# Fitting a minibinder to peptide deformylase

The binder covered a surface of peptide deformylase from Actinomycetota made largely of loops and short helices. Most of this patch came from near the target's C-terminus, with additions from its N-terminal segment and the middle of the chain.

Target sequence: MITAPDPVLSAICEEVDPADPAVVQLAADLLATMDVSPGCVGLAANQVGVGWRVFCLDVGSHPKTRTCHGRFVLVNPRIEQASRNEKAREGCMSVPDFTGDVKRATRLTVSGRLPISGEMVTFSTDAFEARAIQHEVDHLDGMVFLDRVMSAAAVHRRKVYLD

Starting binder, 87 residues: NAAREARDERRAAHLVRVALGADILDLEDIEILMFLYDYFRPSLTPAQRRRFRRAVRERAREAAREGGLSPRTYRAIERLLDDPRYQ

All structures here were computed, and every statement about binding is a prediction drawn from a modeled interface, not a measurement.

The binder's first helix lay against target Ser10 and the stretch from Asp141 to Ala152. Its second helix reached a more hydrophobic area that included target Phe98, Leu146 and Val155. Each variant was compared with the baseline, the best design up to that point.

## 1. Arg17 to Leu

Binder Arg17, in the first helix, only grazed target Met150. Its replacement with leucine was predicted to destabilize the complex. Leu17 found no lasting partner on the target, and the loss of so faint a contact does not readily explain the result. The starting design remained the baseline.

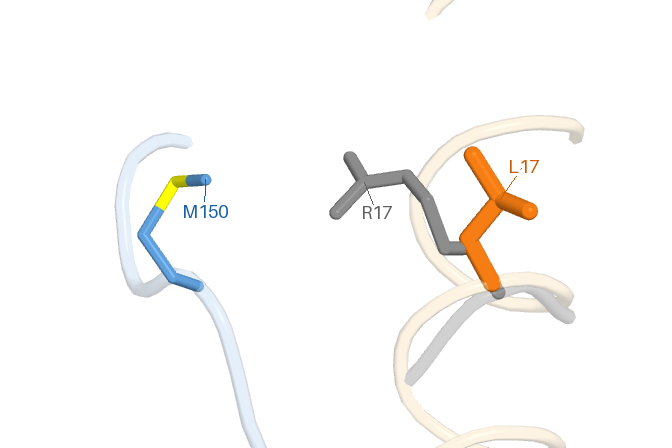
Binder Arg17 to Leu near target Met150, with the old side chain gray, the new one orange and target residues blue. These views use one predicted model apiece and draw its polar contacts as dashes; a bond that most other predictions lack is treated as absent in the text.

## 2. Phe35 to Ile

In the second helix, binder Phe35 rested against target Phe98 and Leu146. Isoleucine was predicted to be harmless here, though no improvement, so the baseline stood. Ile35 kept the Phe98 contact and gave up Leu146, suggesting that a smaller hydrophobic group could do the ring's job.

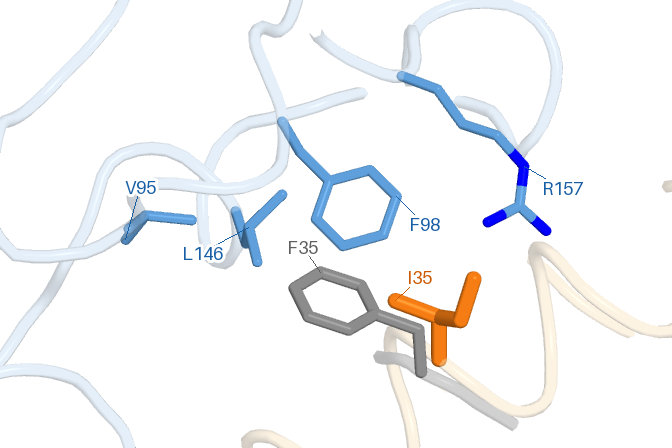
Binder Phe35 to Ile, with target Val95, Phe98, Leu146 and Arg157.

## 3. Arg4 to Asp

Binder Arg4, early in the first helix, brushed target Ser10, Ala11 and Ile12. Aspartate was predicted to be harmful and was not kept. Asp4 retained only a faint contact with Ile12. Its short, negatively charged side chain was perhaps a poor match for the backbone carbonyls nearby.

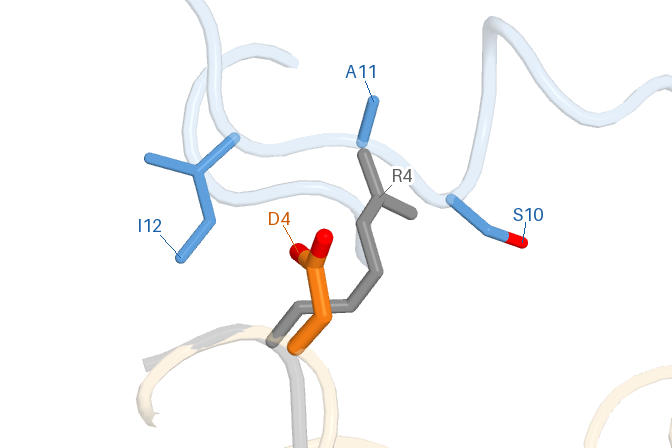
Binder Arg4 to Asp, with target Ser10, Ala11 and Ile12.

## 4. Leu36 to Ser

Binder Leu36 sat in the second helix against target Leu146 and Val155. The serine variant was predicted to destabilize the complex and was dropped. Ser36 hardly reached either partner, so lost hydrophobic contact was the likely cost. A new hydrogen bond from binder Tyr39 to target Asp97 apparently did not compensate.

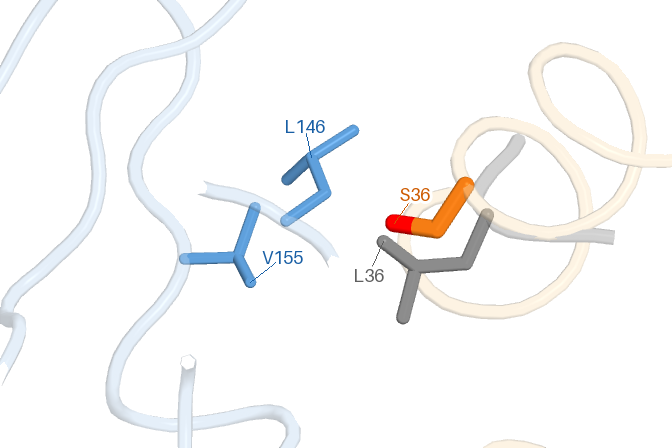
Binder Leu36 to Ser, with target Leu146 and Val155.

## 5. Asp29 to Glu and Phe35 to Met

Both replacements fell in the second helix, where binder Asp29 had no consistent target contact and Phe35 touched target Phe98 and Leu146. Together they were predicted to stabilize the complex, and this variant became the baseline.

The longer Glu29 reached target Ala152, Met35 kept only Phe98, and binder Arg7 gained contact with target Met143. Extra reach or methionine's flexibility may have improved the fit, but neither replacement was tested alone, so neither can take the credit.

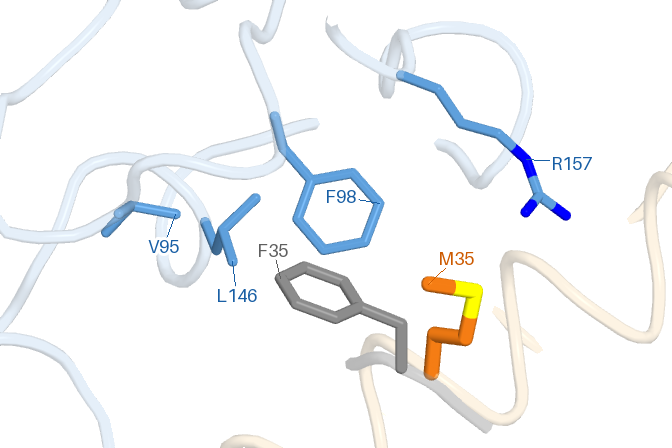
Binder Phe35 to Met, with target Val95, Phe98, Leu146 and Arg157.

## 6. Arg4 to Gln

In this baseline, binder Arg4 lightly touched target Ala11 and Ile12. Glutamine was predicted to be helpful and was carried forward.

Gln4 hydrogen-bonded to the backbone of target Ser10 and Ile12. A neutral amide can both donate and accept hydrogen bonds, which may explain why it suited this spot better than arginine or aspartate. Among other shifts, binder His14 gained a hydrogen bond to the backbone of target Val149.

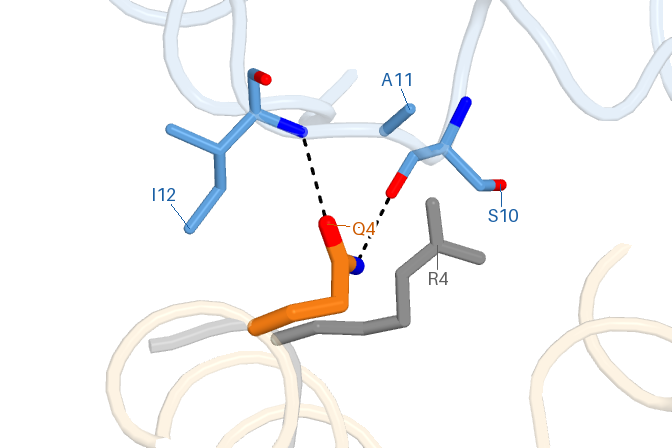
Binder Arg4 to Gln, with target Ser10, Ala11 and Ile12.

## 7. Arg11 to Asn and Glu31 to His

Binder Arg11, in the first helix, hydrogen-bonded to target Ser10 and the Gly142 backbone and formed a salt bridge with Asp147. Binder Glu31, in the second, formed a salt bridge with target Arg157.

The pair of replacements was predicted to destabilize the complex severely and was discarded. The binder could not be placed reliably, leaving no new contacts to interpret. Removing both salt-bridging side chains was a plausible cause, though their shares could not be separated.

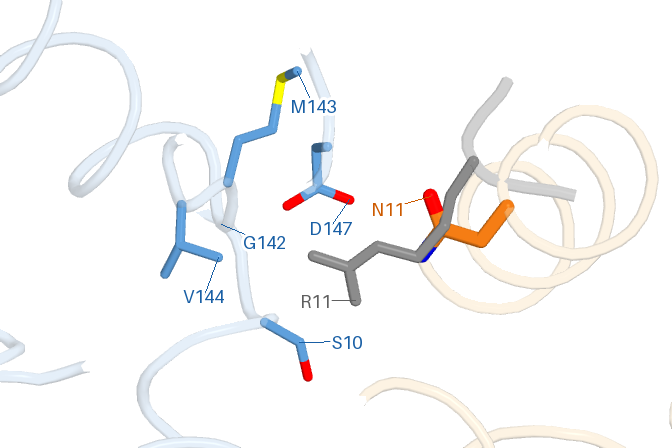
Binder Arg11 to Asn, with target Ser10, Gly142, Met143, Val144 and Asp147.

## 8. Phe40 to Gln

Binder Phe40, in the second helix, lay against target Val144, Leu146 and Asp147. Glutamine was predicted to be harmless, with no clear gain, and the baseline was unchanged.

Gln40 traded those contacts for a hydrogen bond to Asp147. Binder Arg11 lost its hydrogen bonds to target Ser10 and Gly142, while binder Val18 and Met35 gained contacts with target Met150 and Leu146, respectively. Gains and losses may have canceled.

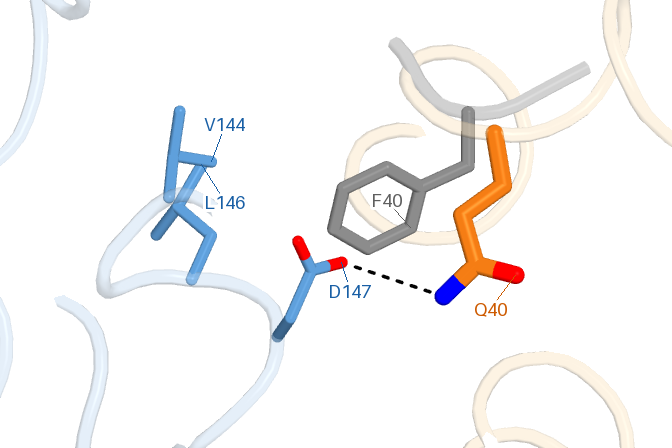
Binder Phe40 to Gln, with target Val144, Leu146 and Asp147.

## 9. Arg7 to Leu

From the first helix, binder Arg7 hydrogen-bonded to the backbone of target Ser10, Asp141 and Gly142 and also lay against Met143. Leucine was predicted to be harmful, so arginine stayed.

Leu7 touched target Ile12, Gly142 and Met143, but its side chain could not donate hydrogen bonds, the probable reason for the decline. Binder Arg11 also lost its bond to target Ser10.

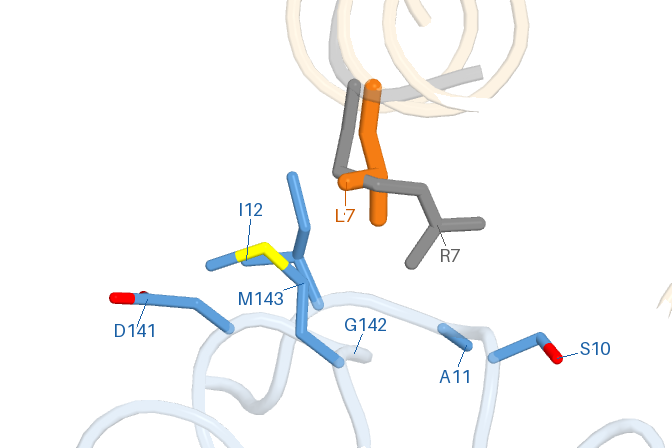
Binder Arg7 to Leu, with target Ser10, Ala11, Ile12, Asp141, Gly142 and Met143.

## 10. Arg7 to Phe

The same binder arginine, with its hydrogen bonds to the target backbone, was next replaced with phenylalanine. The prediction was a less stable complex, and the baseline held. Phe7 leaned on target Gly142 and Met143 without hydrogen bonding, suggesting that bulk was no substitute for arginine's donor groups.

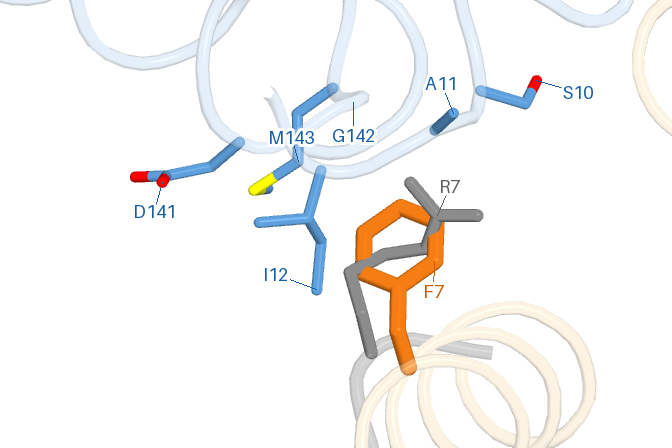
Binder Arg7 to Phe, with target Ser10, Ala11, Ile12, Asp141, Gly142 and Met143.

## 11. Glu28 to His and Ile32 to Ala

In the second helix, binder Glu28 formed a salt bridge with target Arg157, and binder Ile32 nestled against target Ala152 and Val155. This variant was predicted to destabilize the complex and was set aside.

His28 had no persistent contact, and Ala32 only skimmed Ala152, although binder Val18 gained contact with that residue. The lost charge pair, the lost hydrophobic bulk or both could have been responsible.

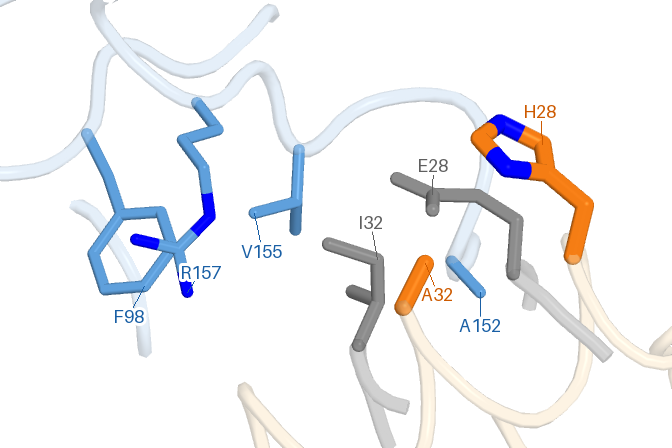
Binder Ile32 to Ala and Glu28 to His, with target Phe98, Ala152, Val155 and Arg157.

## 12. Phe40 to Leu

Binder Phe40, still touching target Val144, Leu146 and Asp147, was replaced with leucine. This was predicted to leave stability about the same, and the baseline kept phenylalanine. Leu40 held on to Leu146 and Asp147 but not Val144. Taken with the glutamine variant, this suggested that the position did not need an aromatic ring.

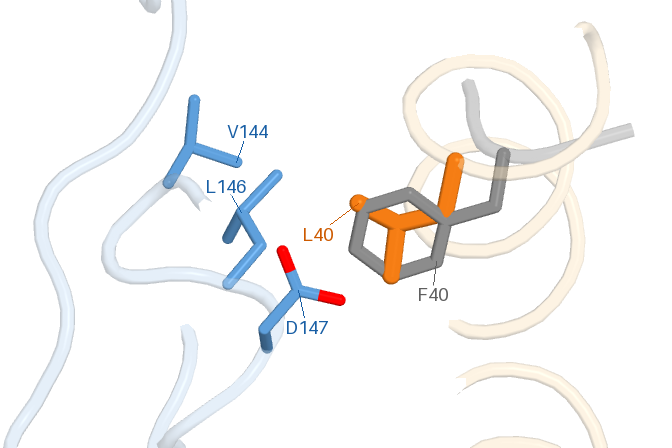
Binder Phe40 to Leu, with target Val144, Leu146 and Asp147.

## 13. Arg11 to Lys

Binder Arg11 linked target Ser10, Gly142 and Asp147, and lysine preserved its positive charge. The replacement was predicted to be very harmful and was not adopted.

Lys11 kept the Asp147 salt bridge and the Gly142 backbone bond but lost the bond to Ser10. Binder Glu29 also left target Ala152. Arginine's broad guanidinium group probably bridged several partners better than a single amino group could, although the penalty was larger than these contact changes alone would suggest.

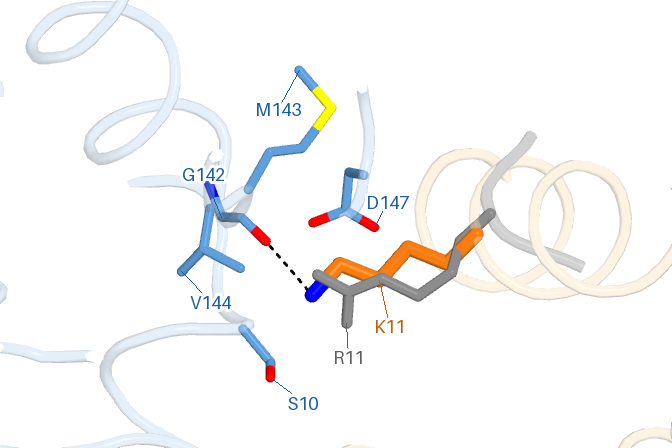
Binder Arg11 to Lys, with target Ser10, Gly142, Met143, Val144 and Asp147.

## 14. Arg11 to Ile and Leu33 to Phe

Binder Arg11 again began with its bonds to target Ser10, Gly142 and Asp147, while binder Leu33, in the second helix, touched target Ala152. The combination was predicted to destabilize the complex greatly, leaving the baseline in place.

No trustworthy bound arrangement emerged. Isoleucine could supply none of arginine's polar interactions, which fitted the lysine result, but Phe33 may also have contributed.

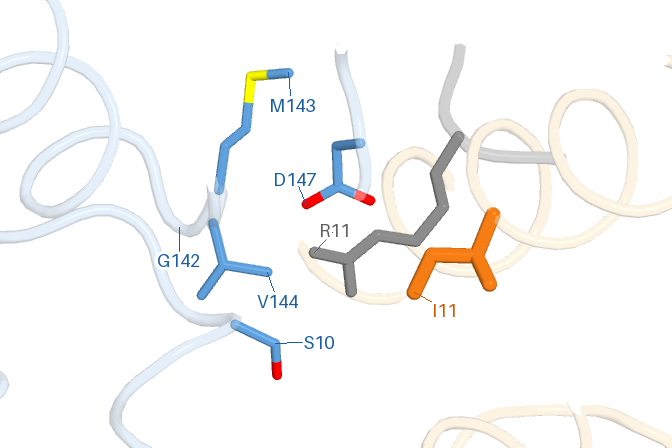
Binder Arg11 to Ile, with target Ser10, Gly142, Met143, Val144 and Asp147.

## 15. Arg7 to Glu

This replacement reversed the charge of binder Arg7, the partner of the target backbone at Ser10, Asp141 and Gly142. It was predicted to be strongly harmful and was rejected.

Glu7 made only glancing contact with target Asp141, Gly142 and Met143, and binder Arg11 lost its bond to Ser10. Like leucine and phenylalanine, glutamate lacked donor groups. Repulsion from backbone carbonyls and Asp141 may explain its greater cost.

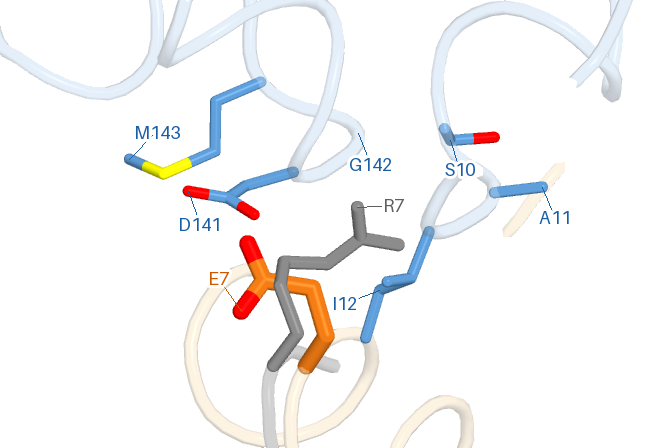
Binder Arg7 to Glu, with target Ser10, Ala11, Ile12, Asp141, Gly142 and Met143.

## 16. Val18 to Leu

Binder Val18, in the first helix, rested on target Ser151. Leucine was predicted to stabilize the complex, giving a new baseline.

Leu18 touched the same serine, and binder Tyr39 gained contact with target Asp97. Meanwhile, binder Arg7 and His14 lost their backbone bonds to target Asp141 and Val149, respectively, and binder Leu33 left target Ala152. These contacts do not clearly explain the gain, though leucine generally favors helices more than valine does.

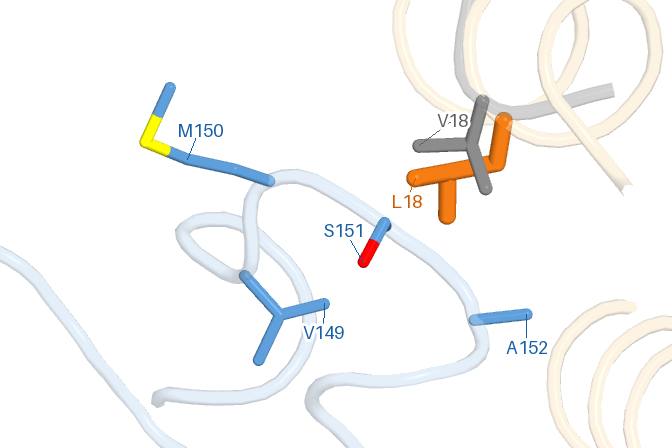
Binder Val18 to Leu, with target Val149, Met150, Ser151 and Ala152.

## What the target wants from a binder

The best design was variant 16, which carried Gln4, Leu18, Glu29 and Met35. Its interface was modeled with confidence, and its complex was predicted to be far more stable than the starting one.

Final binder: NAAQEARDERRAAHLVRLALGADILDLEEIEILMMLYDYFRPSLTPAQRRRFRRAVRERAREAAREGGLSPRTYRAIERLLDDPRYQ

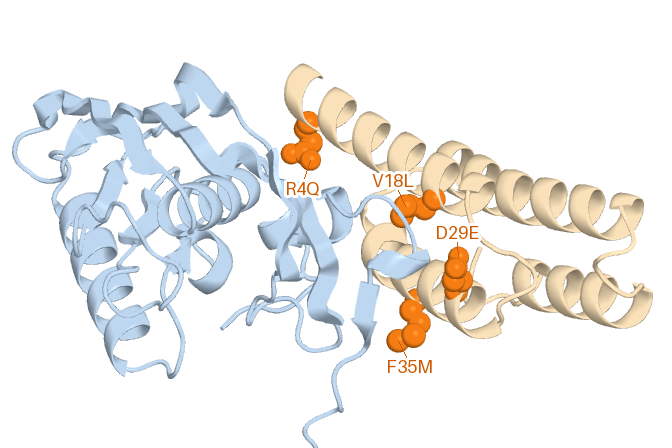
The whole final complex, with the target pale blue, the binder pale orange and side chains that differ from the start as orange spheres.

On the binder's first helix, the predictions favored hydrogen bonding: Gln4 to the target backbone at Ser10 and Ile12, Arg7 to the backbone at Ser10 and Gly142, and Arg11 to Ser10, Gly142 and Asp147. Leucine was preferred to valine at position 18. Binder His14 bonded to the target Leu146 backbone but was never varied.

On the second helix, they favored hydrophobic bulk at binder position 36, facing target Val155. Binder Ile32 and the acidic residues near target Arg157 also looked worth keeping, although they were changed only in pairs. Binder position 35 accepted several hydrophobic side chains against target Phe98, and position 40 tolerated leucine or glutamine. Binder Tyr39 and Pro42 completed the interface untested.

The predictions argued against acidic residues at binder positions 4 and 7, hydrophobic ones at 7, leucine at 17 and serine at 36. Above all, they favored keeping arginine at 7 and 11, and at 11 even lysine was a poor substitute.